Interviewer: What is the target, and where does the binder sit?

Designer: The target is a DUF3168 domain-containing protein. A 70-residue helical minibinder lies across its strands and neighbouring loops, a surface that mixes aromatic and charged side chains. All the structures and binding effects we discuss are computed predictions, not measurements.

Interviewer: The target sequence is MDVIGLAAEALKPISDEGTIVQQGWYDESLKRLHVTLWKLRDTEDAHSDDECEIEAASIQVNIWSRSDQQTLVKRIKRLMKKNGFLFQEGNDQTETDTGIFINAMRFLILKEAEETEE

The starting binder is MTNEEKEQVLMDLMYMIQREIPIKKIRAFNRLTIKFQRMFKSGGEVSDEDFEKLKQELEDFYEKVLAANQ

Folding the sequences together gives this model.
Amino acid sequence: MDVIGLAAEALKPISDEGTIVQQGWYDESLKRLHVTLWKLRDTEDAHSDDECEIEAASIQVNIWSRSDQQTLVKRIKRLMKKNGFLFQEGNDQTETDTGIFINAMRFLILKEAEETEE
Amino acid sequence: MTNEEKEQVLMDLMYMIQREIPIKKIRAFNRLTIKFQRMFKSGGEVSDEDFEKLKQELEDFYEKVLAANQ
């Protein structure tokens, strides 16, 4: 499962409007609001044996900006939910020394094992 | 080590951290990612001393991440 590709597709409406959405982490060179996507390591508790046939993947979605972006947070949550992602947790943080505001979000996606490939 | 090799070593370590970092530690981690970005943006040669110092900071941070996840 390509969780980064699925998340990028889910967020296509905001990227089509000119918001930077990319795989990675904070990029100081961009000097503007950007959204990043990063695949997290799955825990043992997130899987079962082969008999489960359900794949689970977790993704970190961060908004890096200069202020709290709650309107964009709500929009991202709606877009991700529409595309099968489950919101897990969020954390909003500011770093006084850098002036960077972080809206951090984590999502989980569950998919049945792929059966369409030969 | 060349600048490219030093950069790659630090990037690999940061990727390991990013996969496991608790959400509440992202701010503290990002201070280190900014140090990394500025180190390799300055356009000059990265000294072995500066490289080893940041590498140690990242290793120490990674140990805290692993401990927090236990």

The first step mutates the binder's second helix: Arg27 to Glu, Asn30 to Arg and Gln37 to Phe. What do the originals do?

Designer: Arg27 contacts target Gln93 and forms a salt bridge with Glu95, Asn30 rests on target Tyr26 and Trp64, and Gln37 hydrogen-bonds to the target backbone. The trio is predicted to be very harmful, leaving no reliable pose. Charge repulsion, crowding and lost hydrogen bonds could all contribute. The starting design remains the parent, which only an improvement replaces.

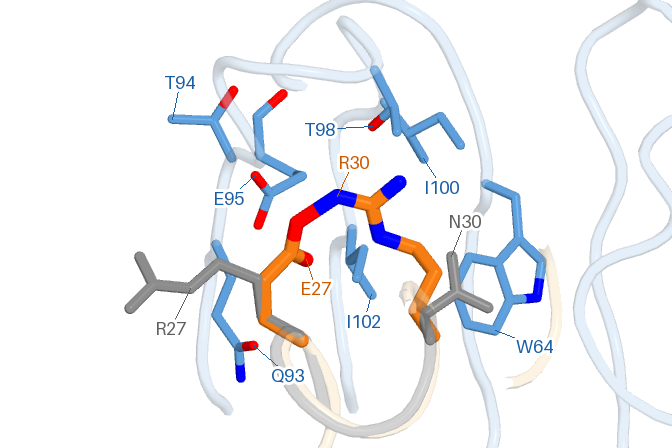
Arg27 to Glu and Asn30 to Arg, overlaid on the parent's pose near target Trp64 and Glu95, with old side chains gray, new ones orange and target residues blue. In every panel, a dashed line is a polar contact in that particular model; the text follows the consensus of the predictions, so the two can differ.

Interviewer: What about Gln18 to Ile with Ile26 to Val?

Designer: Gln18, in the first helix, touches target Trp25 and Trp38; Ile26, in the second, touches target Trp25, Gln60 and Ile102. This pair is predicted to be very harmful. No convincing complex forms, so the blame cannot be divided.

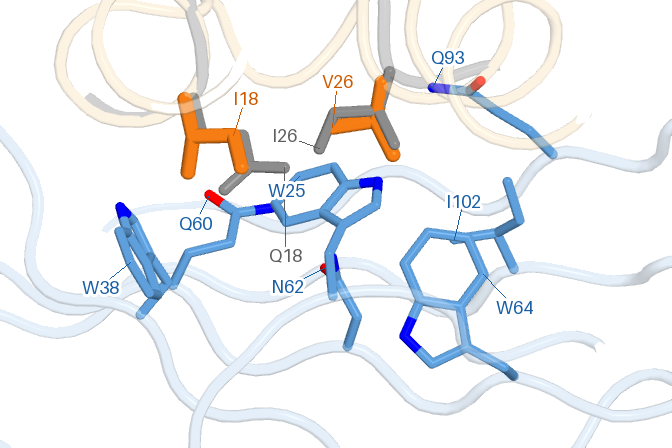
Gln18 to Ile and Ile26 to Val near target Trp25, Trp38 and Ile102.

Interviewer: And Ile21 to Val, in the loop between those helices?

Designer: Ile21 hydrogen-bonds through its backbone to target Arg106. Valine is predicted to be very helpful and enters the parent. That bond persists while the first helix's contacts shift: binder Met11 and Met14 gain target Trp25, and binder Tyr15 leaves target Trp38 for Gly24. A smaller loop residue may let the helix settle differently.

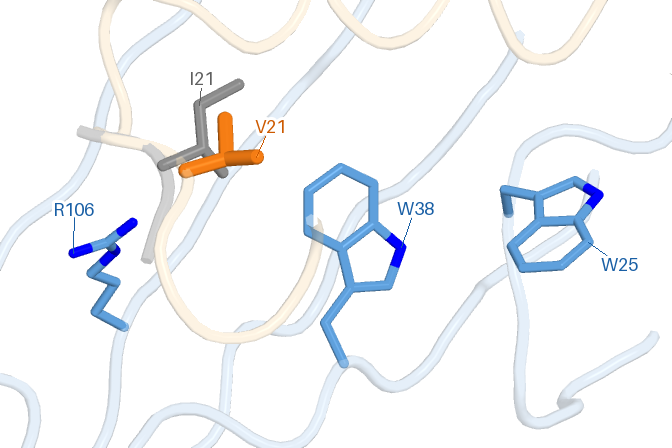
Ile21 to Val with target Trp25, Trp38 and Arg106.

Interviewer: How does Lys41 to Arg fare?

Designer: This second-helix lysine has no lasting target contact, and the swap is predicted to be harmless. The arginine only grazes target Glu28, apparently adding little, so the parent keeps lysine.

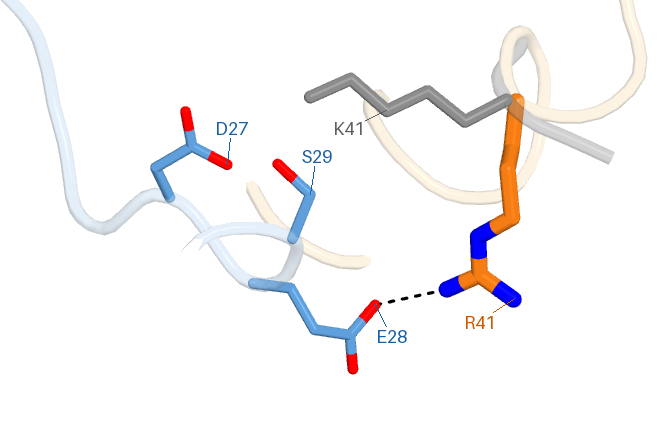
Lys41 to Arg near target Asp27, Glu28 and Ser29.

Interviewer: Next come Glu20 to Asp and Ile23 to Thr.

Designer: Glu20, ending the first helix, forms a salt bridge with target Arg41. Ile23, in the loop, lies against target Glu89, Gly90, Asn91, Ala104 and Arg106. The pair is predicted to be harmless, without gain. Aspartate keeps the bridge, and threonine's new hydrogen bond to target Glu89 may offset its reduced packing.

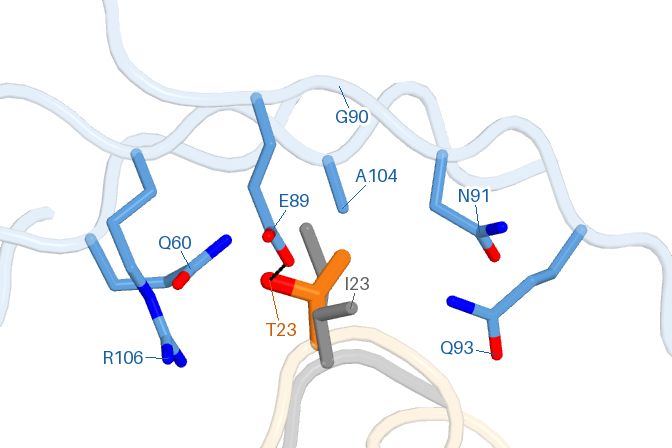
Ile23 to Thr among target Glu89, Asn91 and Arg106.

Interviewer: What does Ile34 to Thr do?

Designer: Ile34, on the second helix, leans on target Tyr26. The prediction is a harmless change. Threonine merely brushes target Tyr26 and Glu28, suggesting that the isoleucine's packing is dispensable.

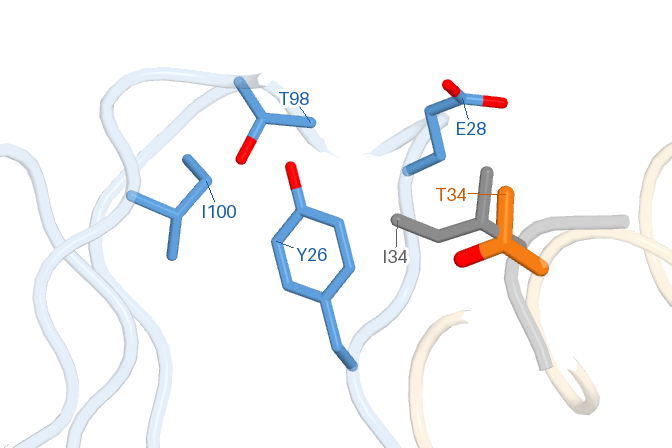
Ile34 to Thr beside target Tyr26 and Glu28.

Interviewer: Take Tyr15 to Phe, Phe29 to Leu and Arg38 to Glu together.

Designer: Tyr15 meets target Gly24 and Trp25. On the second helix, Phe29 meets target Trp38, and Arg38 pairs with target Glu28. The combination is predicted to be very harmful, and the binder's placement becomes uncertain. Setting one glutamate against another is a plausible cause, though the other mutations may matter too.

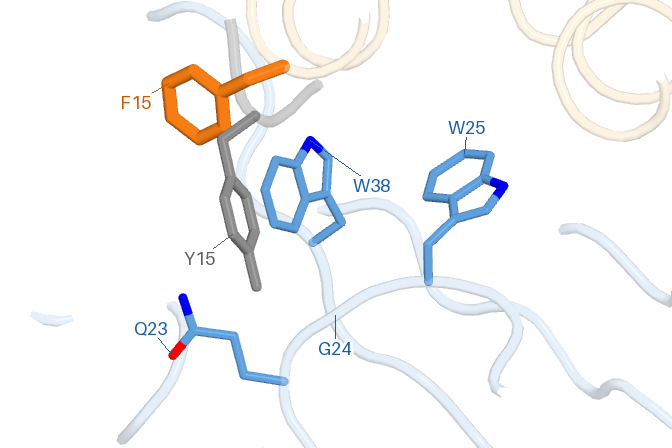
Tyr15 to Phe near target Gly24 and Trp25.

Interviewer: And Phe29 to Ile alone?

Designer: Removing the ring that rests on target Trp38 is predicted to be very harmful. Isoleucine scarcely reaches target Trp25, and binder Met11 and Met14 lose that tryptophan, recalling the starting arrangement. The broad, flat phenylalanine probably supports the newer fit in a way a short branched chain cannot.

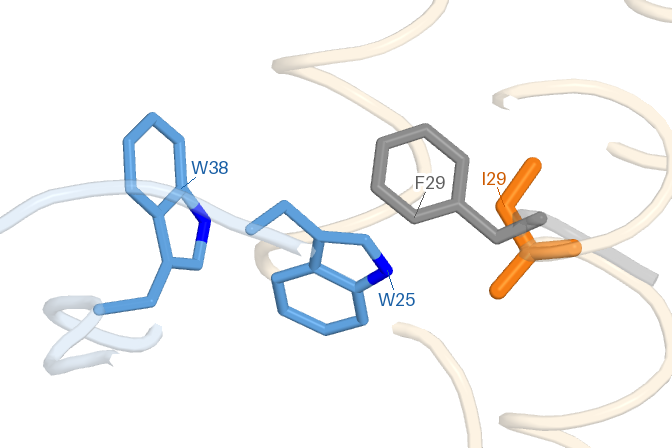
Phe29 to Ile with target Trp25 and Trp38.

Interviewer: What happens with Glu20 to Arg and Ile26 to Met?

Designer: Glu20 pairs with target Arg41, and Ile26 now sits on target Trp38 and Ile102. This step is predicted to be harmful. The salt bridge disappears, and methionine contacts target Gln60 instead. Either facing positive charges or altered packing could be responsible.

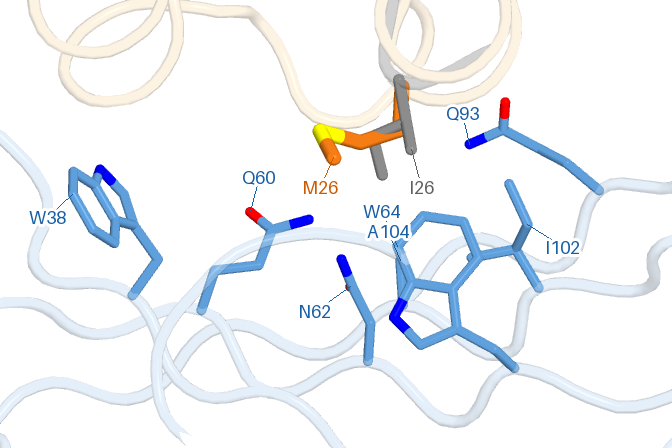
Ile26 to Met among target Trp38, Gln60 and Ile102.

Interviewer: Then Gln18 to Phe with Arg27 to Lys?

Designer: Gln18 touches target Trp38 and hydrogen-bonds to the backbone of Gly24; Arg27 touches target Gln93 and bonds to the backbone of Thr94. Together the mutations are predicted to be very harmful. Lysine preserves those contacts, whereas phenylalanine loses the hydrogen bond and lies on target Trp25 and Trp38, with binder Met11 and Met14 leaving Trp25. That makes phenylalanine the likelier culprit.

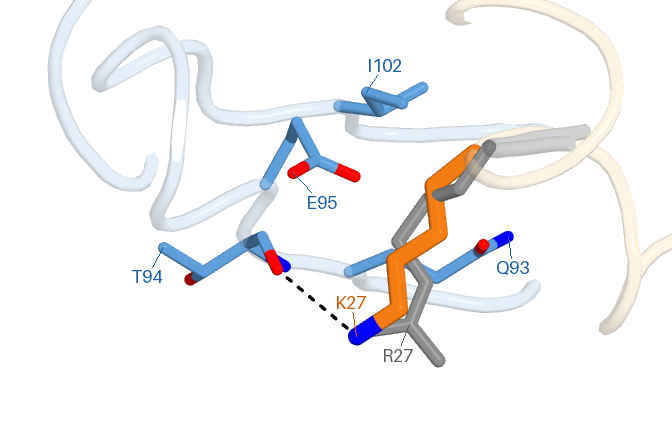
Arg27 to Lys near target Gln93, Thr94 and Glu95.

Interviewer: How about Asn30 to Ile?

Designer: Asn30 nestles against target Tyr26 and Trp64. Isoleucine there is predicted to be very harmful. It keeps target Trp64 but trades Tyr26 for Trp38, and binder Ile26 loses target Ile102. Despite the aromatic surroundings, shape may matter more here than hydrophobicity.

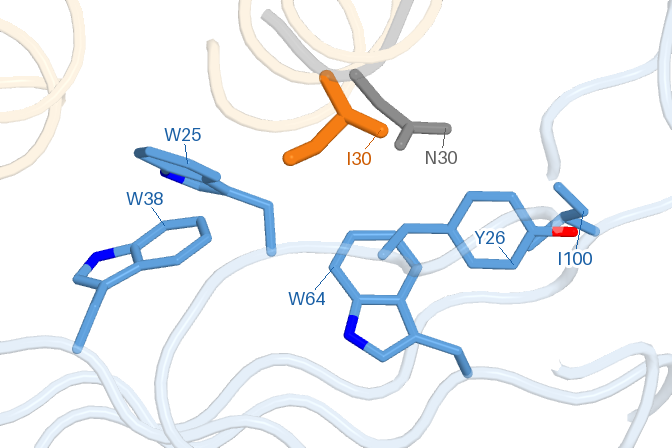
Asn30 to Ile among target Tyr26, Trp38 and Trp64.

Interviewer: Ile26 to Val returns, now with Glu52 to Leu. What follows?

Designer: Ile26 touches target Trp38 and Ile102, while Glu52, on the third helix, has no stable target contact. The pair is predicted to be helpful, and both join the parent. Valine keeps those partners and adds target Trp64; leucine stays off the interface. A snugger valine fit is plausible, but leucine could help indirectly. In hindsight, Gln18 to Ile looks more suspect in the second step, although that parent differs.

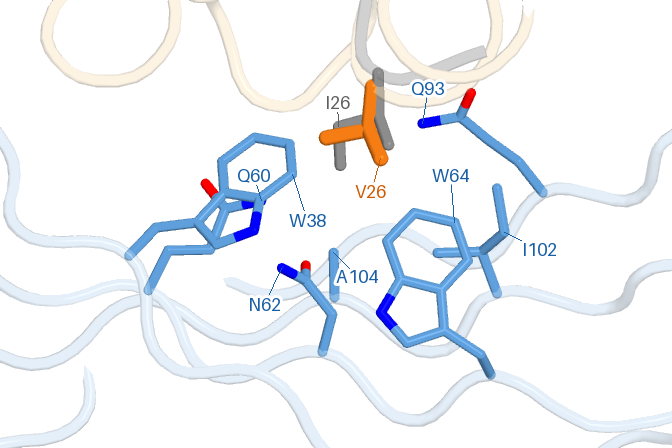
Ile26 to Val with target Trp38, Trp64 and Ile102.

Interviewer: What of Glu20 to Gln and Ile23 to Ala?

Designer: Glu20 still pairs with target Arg41, and Ile23 covers the target patch around Gly90 and Ala104. The predicted effect is very harmful, with no dependable pose. Alanine offers neither isoleucine's bulk nor threonine's hydroxyl, which may explain it, though a charge is removed as well.

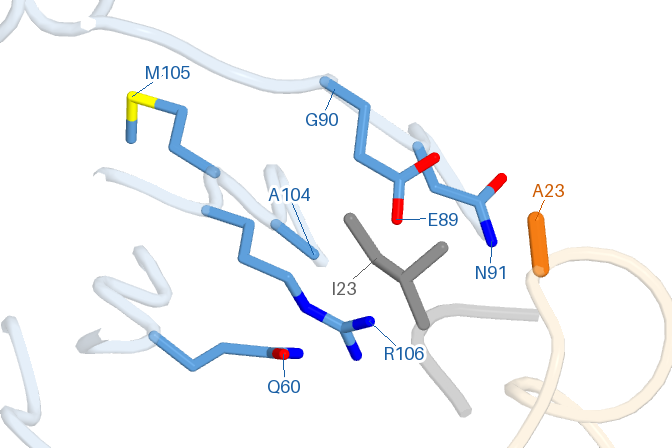
Ile23 to Ala near target Gly90, Ala104 and Arg106.

Interviewer: And Arg38 to Met?

Designer: Binder Arg38 forms the salt bridge with target Glu28. This single mutation is predicted to be very harmful, and the binder finds no settled position. Methionine is long but uncharged, so the positive charge probably matters, consistent with the earlier step that puts glutamate here.

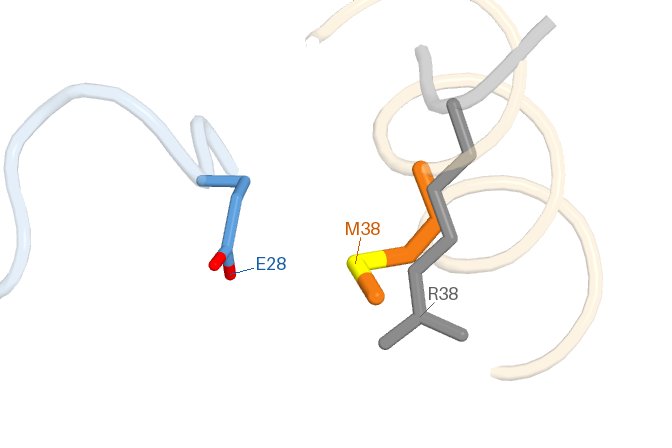
Arg38 to Met opposite target Glu28.

Interviewer: Consider Arg27 to Met, Thr33 to Val and Lys53 to Gln.

Designer: Arg27 runs along target Gln93, Thr94 and Glu95. Thr33, on the same helix, touches target Trp25, and third-helix Lys53 has no regular target partner. The set is predicted to be helpful and becomes the parent. Methionine stays on that strand and adds target Trp64, Ile100 and Ile102, valine keeps Trp25, and glutamine remains unengaged. A flexible nonpolar chain reaching a hydrophobic patch is an appealing explanation, but no mutation is isolated.

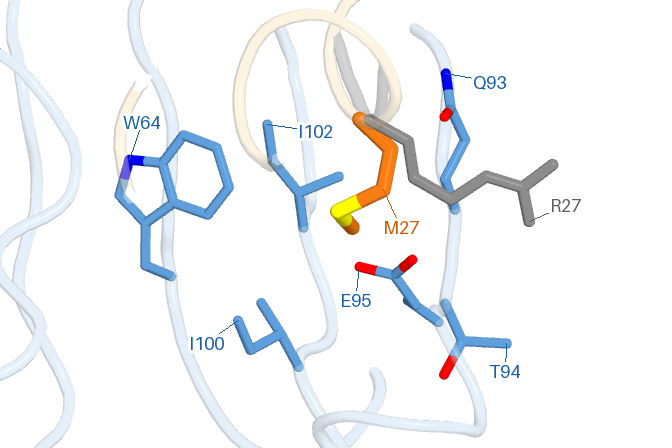
Arg27 to Met among target Trp64, Ile100 and Ile102.

Interviewer: What about Met11 to Leu with Glu20 to Gln?

Designer: Met11 lies on target Trp25, and Glu20 bridges to target Arg41. The mutations are predicted to be harmless, so the parent stands. Both new side chains keep their packing, although the salt bridge goes. That bridge seems optional, pointing to Ile23 to Ala as the earlier problem.

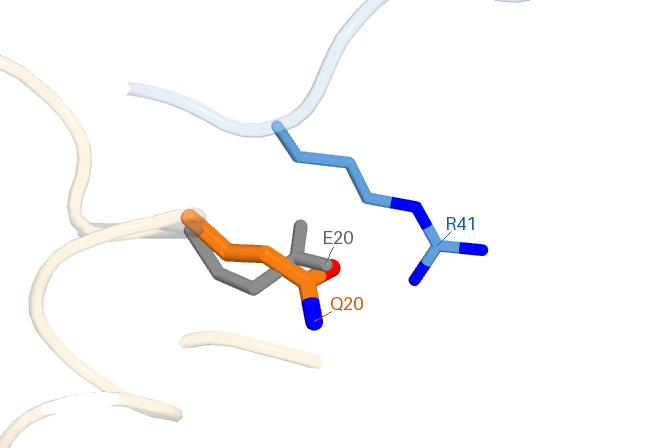
Glu20 to Gln beside target Arg41.

Interviewer: Next are Arg19 to Gln, Met27 to Ile and Asn30 to Thr.

Designer: Arg19, in the first helix, touches target Leu40 and Arg41, bonding backbone to backbone with the latter. Met27 spans the strand and hydrophobic patch, and Asn30 meets target Tyr26 and Trp64. This combination is predicted to be harmful. Glutamine and threonine retain those contacts, but isoleucine loses target Trp64, Thr94 and Ile100, plus a backbone bond to Gln93. Its shorter reach may be the cost.

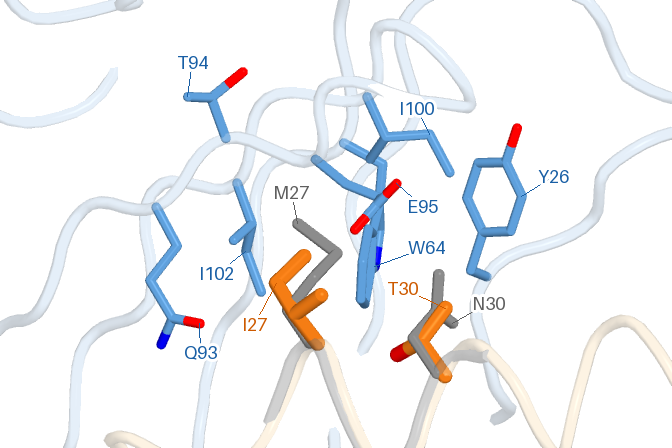
Met27 to Ile and Asn30 to Thr near target Tyr26, Trp64 and Ile100.

Interviewer: And Met14 to Thr with Lys41 to Ser?

Designer: Met14 rests on target Trp25, while Lys41 has no persistent target partner. The result is predicted to be very harmful. Neither replacement holds a target contact, and binder Met11 and Tyr15 also lose Trp25. Threonine is probably too short to sustain that cluster, though serine's part is not separated out.

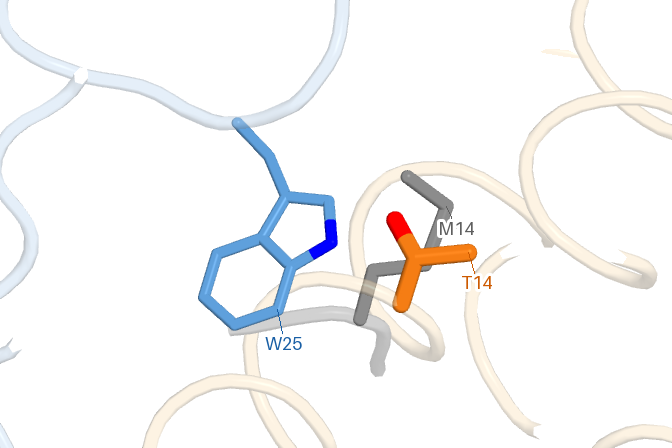
Met14 to Thr beside target Trp25.

Interviewer: What does Ser47 to Ala do?

Designer: Ser47 occupies a binder loop away from the interface. Alanine is predicted to be harmless and is not adopted. It makes no target contact either, which likely explains the indifference.

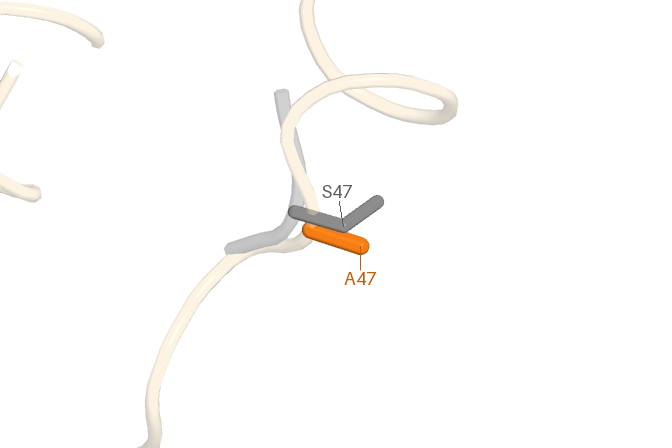
Ser47 to Ala, with no target residue close enough to show.

Interviewer: Which design comes out best overall?

Designer: The one carrying Ile21 to Val, Ile26 to Val, Arg27 to Met, Thr33 to Val, Glu52 to Leu and Lys53 to Gln. It is predicted to be far better than the start, with a confidently modelled interface.

Its sequence is MTNEEKEQVLMDLMYMIQREVPIKKVMAFNRLVIKFQRMFKSGGEVSDEDFLQLKQELEDFYEKVLAANQ

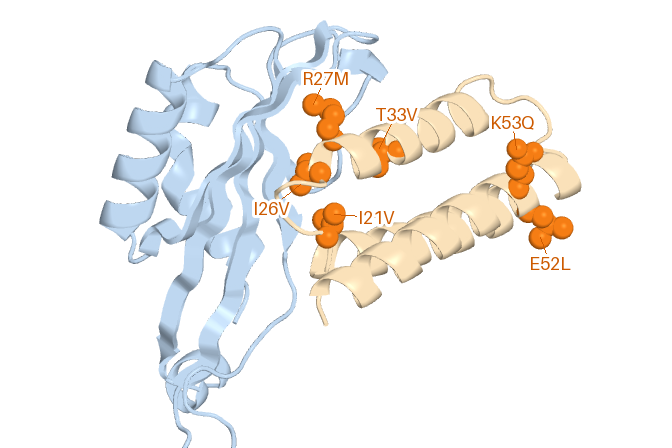
The final complex, with the target pale blue, the binder pale orange and side chains that differ from the start as orange spheres.

Interviewer: So what does this target want from a binder?

Designer: The predictions favor surrounding target Trp25 with binder Met11, Met14, Tyr15, Phe29 and Val33, particularly a long nonpolar chain at 14 and an aromatic ring at 29, with Gln18 supplying hydrogen bonds. They favor compact valines at binder positions 21 and 26, a flexible methionine at 27 reaching target Trp64, Ile100 and Ile102, and a small polar asparagine at 30. Binder position 23 appears to need packing or a compensating hydrogen bond, and position 38 a positive charge facing target Glu28.

Binder positions 34 and 47 look more forgiving, as does the salt bridge at 20. The predictions argue most directly against isoleucine at 29 or 30 and against removing the charge at 38. Less certainly, because other mutations accompany them, they disfavor hydrophobic replacements at 18, alanine at 23 and a short side chain at 14.